The target is a flavin reductase-like domain-containing protein from Candidatus Woesearchaeota.

Target sequence: MSVVLTCRGNLKVFGVDKEKDLAVVVDFHSFASRNPLQYAVFLKKFSSAVDIIRNSNCFAINFAYIKGLPEEFDEFEKTECEKLDCPRLKGSDSWLECEVKHELDLGDYVLFVGSVLFES

Starting minibinder: NEEEEKKILKEFIKELKKLVEEYIKALKDDEDDEDIKYLKNKVFYGFKGIVLFFSDNPAILRKFKELMEEDSELYPYYRKYIENYKRFFQ

Structure prediction before any mutation:
Amino acid sequence: MSVVLTCRGNLKVFGVDKEKDLAVVVDFHSFASRNPLQYAVFLKKFSSAVDIIRNSNCFAINFAYIKGLPEEFDEFEKTECEKLDCPRLKGSDSWLECEVKHELDLGDYVLFVGSVLFES
Amino acid sequence: NEEEEKKILKEFIKELKKLVEEYIKALKDDEDDEDIKYLKNKVFYGFKGIVLFFSDNPAILRKFKELMEEDSELYPYYRKYIENYKRFFQ
């Protein structure tokens, strides 16, 4: 099983913006709180998703049985989240929609902790 | 438009050259391991960012490949990127 973060927002490359939907395979993740329900993800600090999430303030977590995925990709079958303006994987029936509450730079990773606004 | 995207690509390549030159200088100056690691990652993710930016424009990606194959300074770093993330150039 893979945990895939999906997000939507401005990809910034050398100061030039372009709106993209992006998917990132997440190595480190966990529920962070039961009340309020929160989810933590660790992204490599140079991941394009970090800048997108900083701009959009939201992301989705997709629980999927997909193999052979690159670390980051923008070509995927997608549908829309229930509550957030954010894509989700069309082939996954298990997902979380998160709004960022905390961000912490940790070195080679950035931690995002999101409030779970929708749990499938 | 294609002409505007070609201009953007040229600017991206200039910025990518600056990153590679900064990384090479850091190696020559024997900077801290963490600073060298940071710059190495900036170079790698610079290539990735360019490919993601132009993912919807195969003609521009093809031009990028041609320019990287002709640039002796960037080619070694382009090859390393390709070896690690072949999806973007298949």

Every structure and outcome here is computed, so "better" and "worse" describe predictions, not measurements.

Suppose someone swaps in F53Y. Would that be a predicted upgrade over the starting baseline? No, more of a wash. Binder Tyr53, in helix 2, rests against target Val13, Val16 and Lys18 as phenylalanine does, and keeps the backbone hydrogen bond to Lys18. The ring appears to be what counts, and the baseline keeps Phe53.

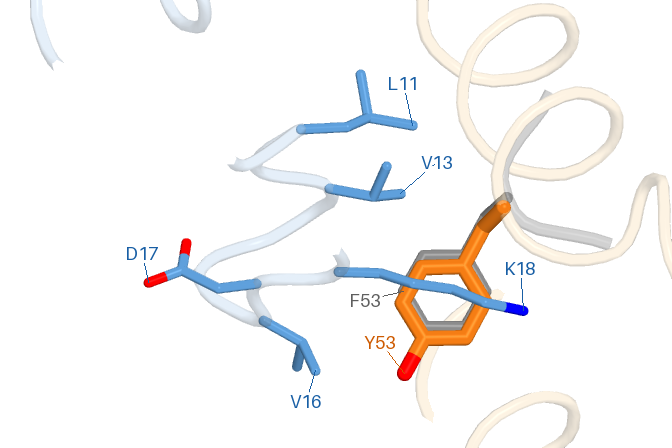
F53Y, with the old side chain in gray, the new one in orange, and target residues including Val13, Val16 and Lys18 in blue. The close-ups each come from a single predicted structure, whose polar contacts are dashed; the description keeps to bonds found in a majority of the models.

Is F12L+F53G predicted to be deleterious to binding? Yes, severely. In the baseline, binder Phe12 in helix 1 covers target Val13, Phe14 and Val16, adjoining Phe53's patch. The mutant cannot be placed reliably on the target. Removing both rings plausibly strips the hydrophobic core, though their shares cannot be separated.

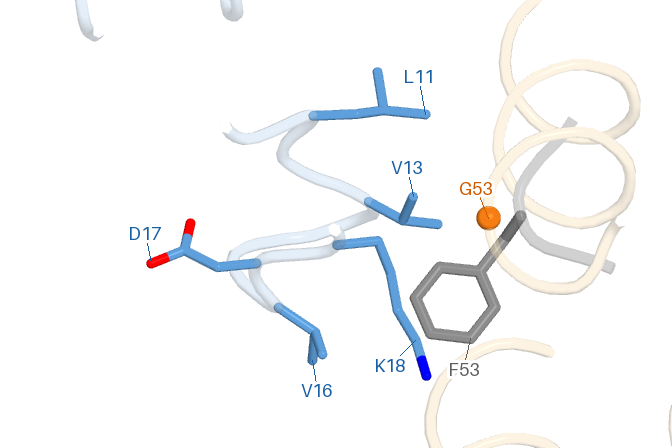
F53G near target Val13, Val16 and Lys18.

What's the computed binding verdict on L52W? Unfavorable: weaker binding. Binder Trp52 keeps leucine's backbone hydrogen bond to target Lys20 and its contacts with Leu22 and Asp74. It also reaches target Glu72, which gains a salt bridge from binder Lys48. These additions do not explain the decline, though the bulky indole may fit awkwardly.

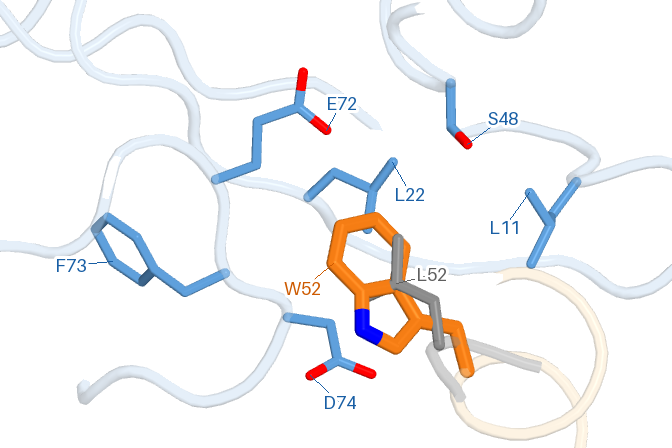
L52W near target Leu22, Glu72 and Asp74.

How would modelled binding shift if the binder took on K48R+F88Y? It would probably strengthen, and this mutant becomes the baseline. In helix 2, binder Lys48 only grazes target Glu71 and Glu72, whereas arginine forms a salt bridge with Glu71. In helix 4, Phe88 has no stable contact, whereas tyrosine hydrogen-bonds to the side chain and backbone of target Asp74. Both replacements suit this acidic loop and may contribute, although binder Leu52 slips off target Leu22 and Asp74.

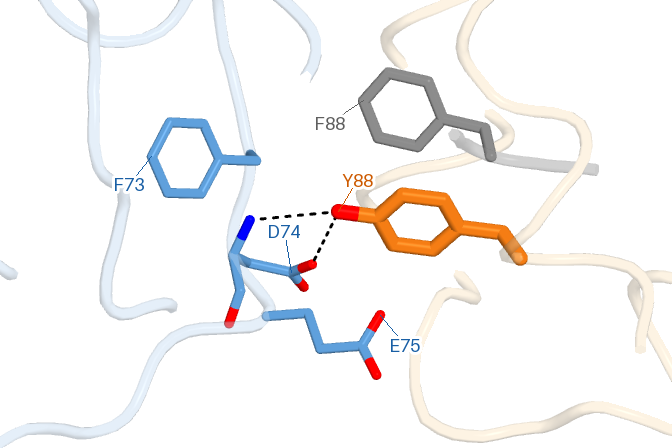
F88Y near target Asp74 and Glu75, with the old binder overlaid on the new pose.

Does the N84K+Y88F mutant retain less predicted affinity than the baseline? Yes, it retains less. Binder Asn84 only brushes target Pro70, and lysine finds no lasting partner. Phe88, lacking the hydroxyl, gives up both hydrogen bonds to target Asp74, while binder Tyr85 loses its hold on target Pro70 and Glu72. The missing hydroxyl is a plausible cause, but this pair alone cannot establish that.

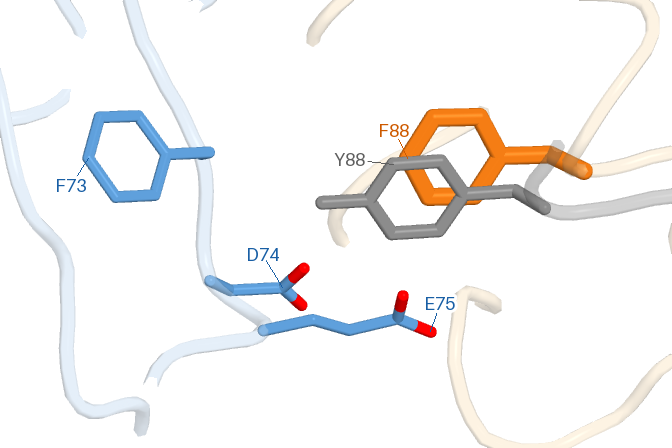
Y88F near target Asp74 and Glu75.

What's the predicted binding outcome of F53T? A large reduction. Binder Thr53 merely skims target Leu11, Val13 and Lys18, losing phenylalanine's packing and backbone hydrogen bond. Since tyrosine is tolerated here, the likely explanation is that a short, polar side chain cannot cover a surface that suits an aromatic ring.

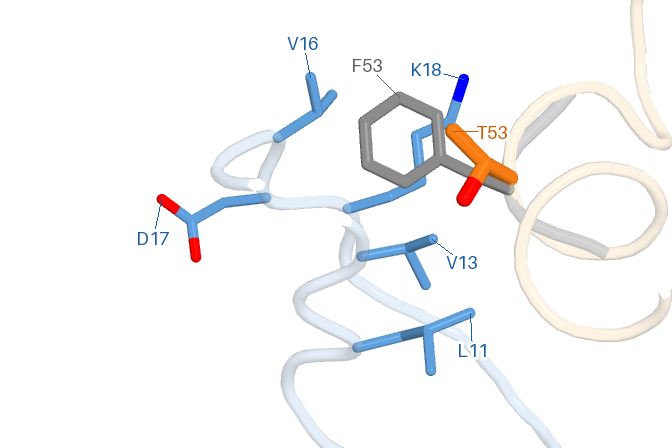
F53T near target Leu11, Val13 and Lys18.

Suppose the binder takes L52Y+D56W. Is that an expected upgrade? No, a downgrade. Binder Tyr52 trades leucine's contact with target Phe73 for Leu11, Leu22, Glu72 and Asp74, and hydrogen-bonds to Glu72. In the following loop, Trp56 lies against target Glu75, giving up aspartate's salt bridge with Lys18. The binder shifts, breaking the bonds from its Phe53 to Lys18 and its Arg48 to Glu71. The added bulk seems to cost more than it brings.

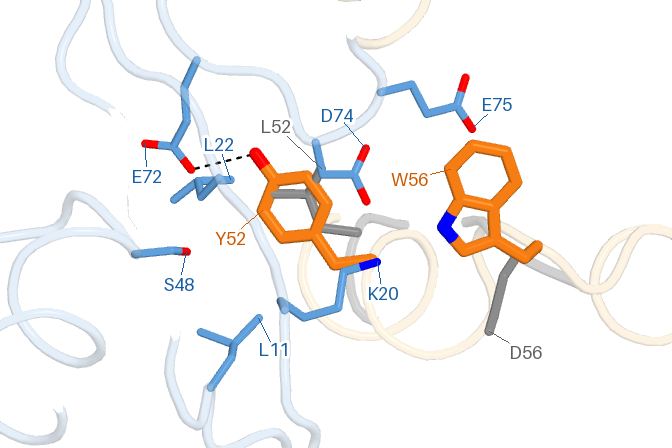
L52Y+D56W near target Leu11, Leu22, Glu72 and Glu75.

Is I50M+Y88L deleterious to modelled binding? Yes. Binder Ile50, in helix 2, sits against target Phe14, but the more flexible methionine only grazes Val13. Leu88 cannot replace tyrosine's hydrogen bonds to target Asp74, and binder Arg87 loses its salt bridge with target Glu75. Either replacement could be responsible.

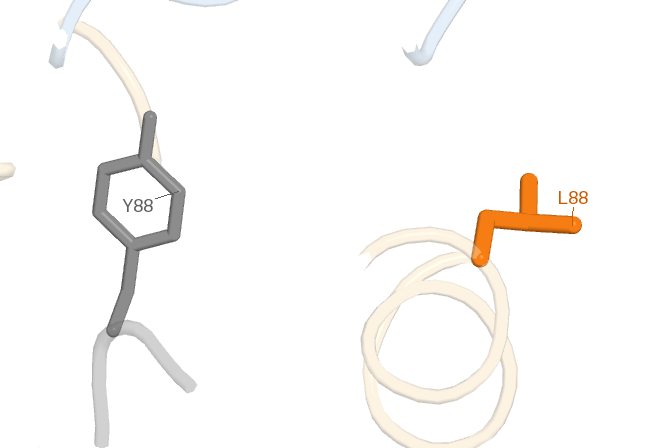
Y88L, with the old binder overlaid on the new pose and no target residue near enough to draw.

What's the predicted verdict on E15I+I50K? Unfavorable: much weaker binding. Binder Ile15, in helix 1, touches target Phe14 as glutamate does, but Lys50 abandons that ring, as do binder Leu16 and Leu19. A charge probably suits this hydrophobic cluster poorly, although I50K is not tested alone.

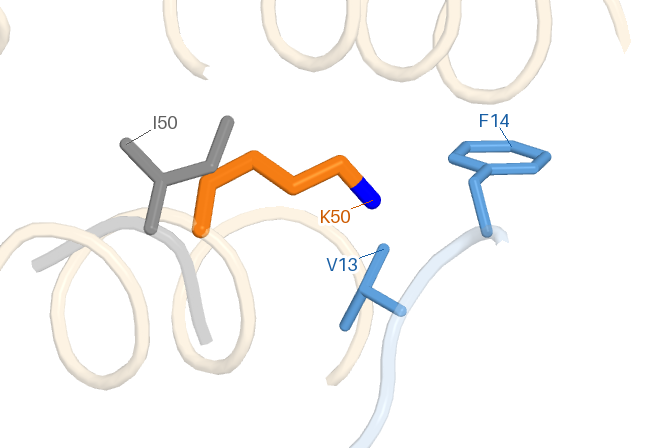
I50K near target Val13 and Phe14.

How would computed binding shift with F12Q+L19G? It would likely weaken sharply. Binder Gln12 still touches target Val13 and Phe14 and adds a hydrogen bond to the Val13 backbone, but loses Val16. Gly19 has no side chain to replace leucine against Phe14, and may also destabilize helix 1. One hydrogen bond apparently cannot make up for these losses.

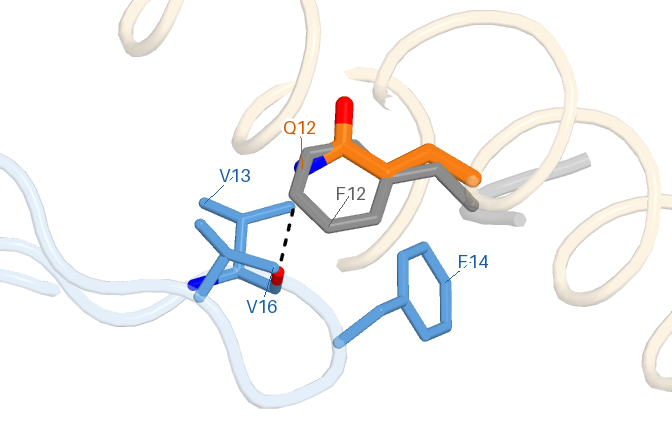
F12Q near target Val13, Phe14 and Val16.

Is the S55K mutant predicted to retain less affinity than the baseline? Yes, far less. Binder Ser55, in the loop after helix 2, hydrogen-bonds to both target Lys20 and Asp74. Lysine instead forms salt bridges with Asp74 and Glu75, while binder Arg48 loses target Glu71 and binder Tyr85 loses target Pro70 and Glu72. Despite its complementary charge, the long side chain seems to disrupt a junction that serine fits neatly.

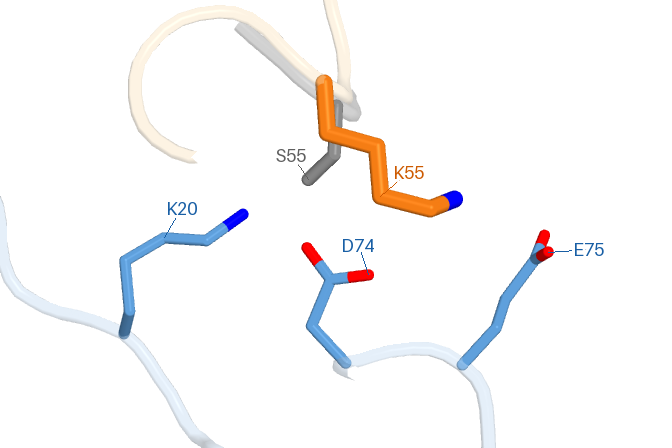
S55K near target Lys20, Asp74 and Glu75.

What's the modelled binding outcome of L19Q+Y45R? A reduction. Binder Gln19 stays against target Phe14, though it is more polar than leucine. In helix 2, Arg45 exchanges tyrosine's packing on target Phe46 and Ser47 for a salt bridge with Asp51. The binder moves, and its Lys42, Arg48 and Tyr85 all lose contacts, which may outweigh the new charge pair.

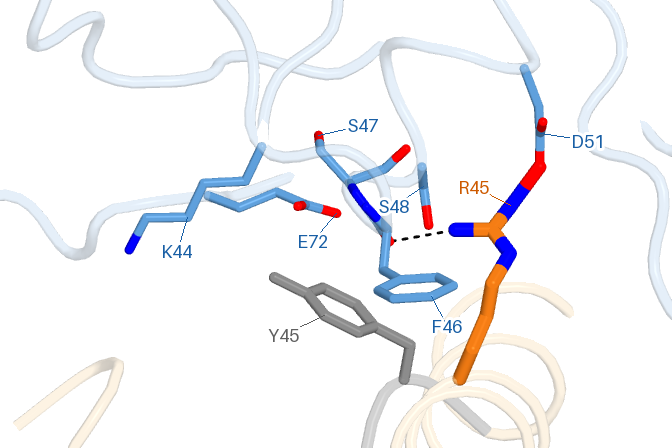
Y45R near target Phe46, Ser47 and Asp51.

Suppose someone swaps in N84K alone. Would that be a predicted upgrade? Yes, and it becomes the baseline. Binder Lys84, like asparagine, only brushes target Pro70, so direct contacts do not explain the gain, though positive charge near the acidic loop may help. Elsewhere, binder Arg48 leaves target Glu71, now pairing with Glu72 and bonding to the Phe46 backbone, and binder Tyr88 adds a bond to the target's Glu75 backbone. This result also points to Y88F as the liability in N84K+Y88F.

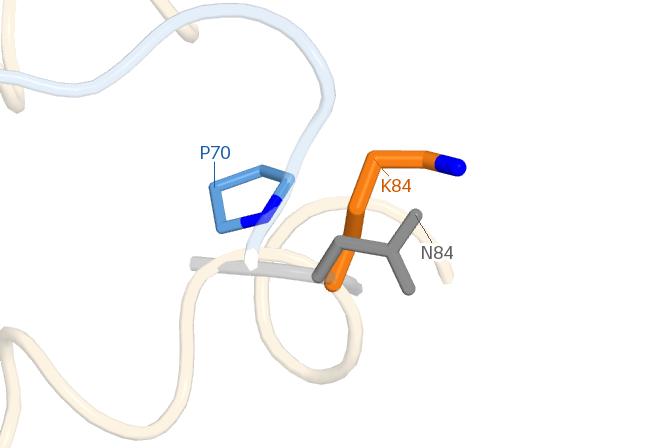
N84K near target Pro70.

Is R48E expected to be deleterious to binding? Yes, strongly. Binder Arg48's salt bridge with target Glu72 and hydrogen bond to the Phe46 backbone both disappear. Glutamate touches target Phe73 but places a negative charge beside Glu72, so repulsion is a likely cause.

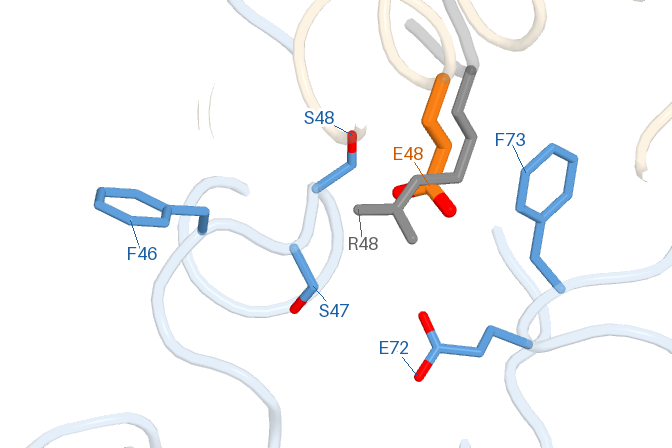
R48E near target Phe46, Glu72 and Phe73.

What's the computed verdict on L19I+Y85H? Unfavorable: much weaker binding. Binder Ile19 preserves leucine's contact with target Phe14. In helix 4, the smaller His85 keeps neither tyrosine's packing against target Pro70 nor its hydrogen bond to the Glu72 backbone. Binder Leu52 also leaves target Glu72 and Phe73. The contacts cast suspicion on Y85H, without isolating it.

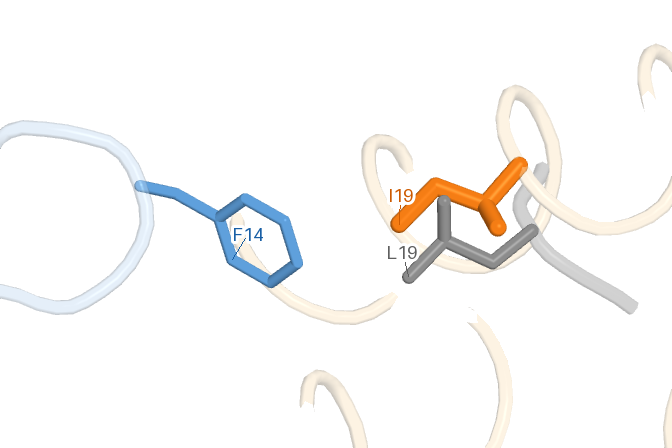
L19I near target Phe14.

How would predicted binding shift under Y45D+R48N? It would likely weaken a great deal. Binder Asp45 still touches target Phe46, but offers a small, charged group in place of a ring. Asn48 keeps only a hydrogen bond to target Glu72, and binder Tyr85 and Tyr88 each lose a bond to the target's backbone. Both replacements make the binder more negative, which probably suits the acidic loop badly.

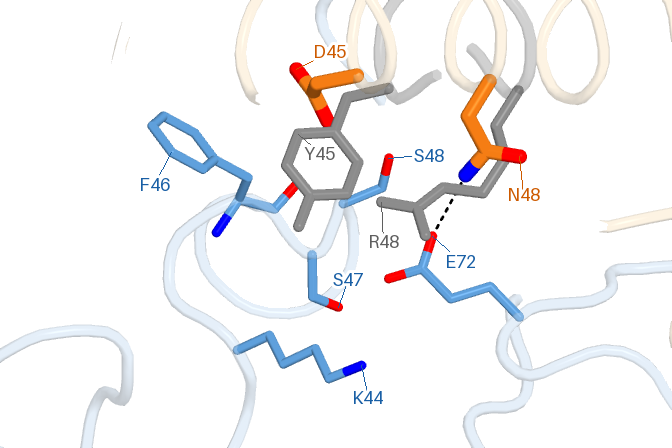
Y45D+R48N near target Phe46, Ser47 and Glu72.

Does the L19I mutant retain less modelled affinity than the baseline? No, about the same, and Leu19 stays. Either hydrophobic side chain lies against target Phe14. This implicates Y85H in the large decline of L19I+Y85H.

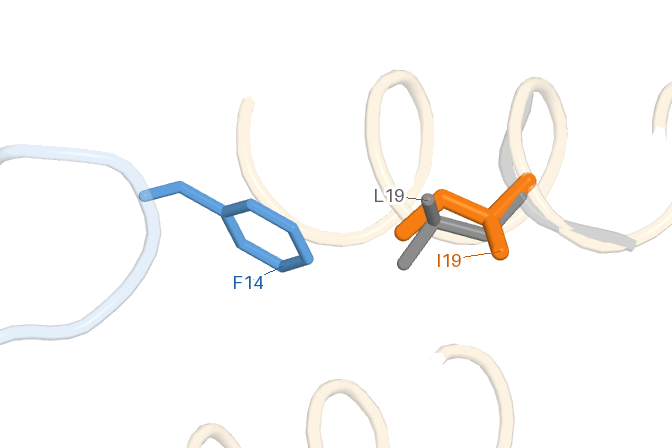
L19I on its own near target Phe14.

What's the predicted binding outcome of R48L? No meaningful shift, so Arg48 stays. Binder Leu48 still packs against target Glu72 without arginine's salt bridge or hydrogen bond, while binder Tyr45 gains contacts with target Lys44 and Ser47. Positive charge thus appears dispensable here, suggesting that R48E suffers mainly from the negative charge it introduces.

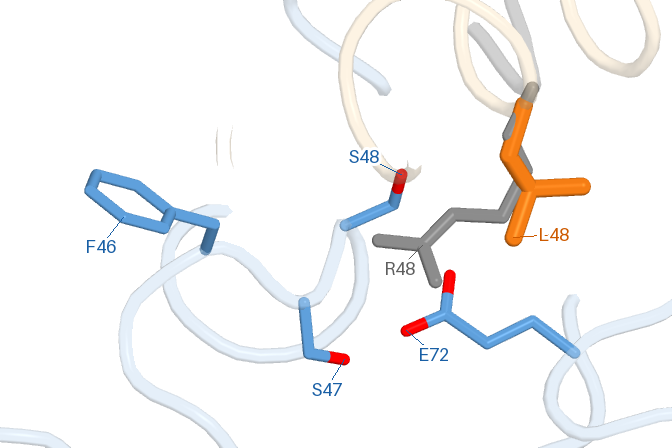
R48L near target Phe46 and Glu72.

The best design carries K48R+N84K+F88Y. It has a confidently modelled interface and is predicted to bind far better than the starting minibinder.

Final sequence: NEEEEKKILKEFIKELKKLVEEYIKALKDDEDDEDIKYLKNKVFYGFRGIVLFFSDNPAILRKFKELMEEDSELYPYYRKYIEKYKRYFQ

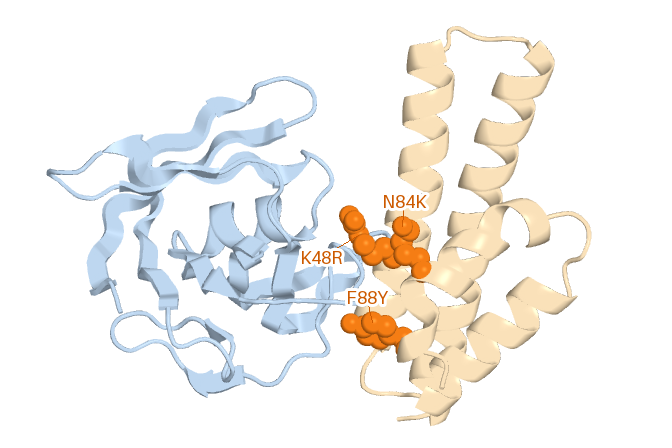
The final complex, with the target in pale blue, the binder in pale orange and the replaced side chains as orange spheres.

The predictions favor a binder that covers the target's hydrophobic Val13, Phe14 and Val16. That means an aromatic ring at binder position 53, leucine or isoleucine at 19, and probably Phe12 and Ile50, with Tyr45 against target Phe46, though those three are only changed in pairs. Along the target loop from Pro70 to Glu75, they favor binder tyrosines at 85 and 88 for hydrogen bonding, lysine at 84, and arginine or leucine at 48. Between these regions, they favor keeping binder Leu52, the small Ser55 and probably Asp56, which pairs with target Lys18.

They disfavor shrinking the hydrophobic side chains or making them polar, putting an acid at 48, and adding bulk at 52 or 55, even when it brings new contacts or salt bridges.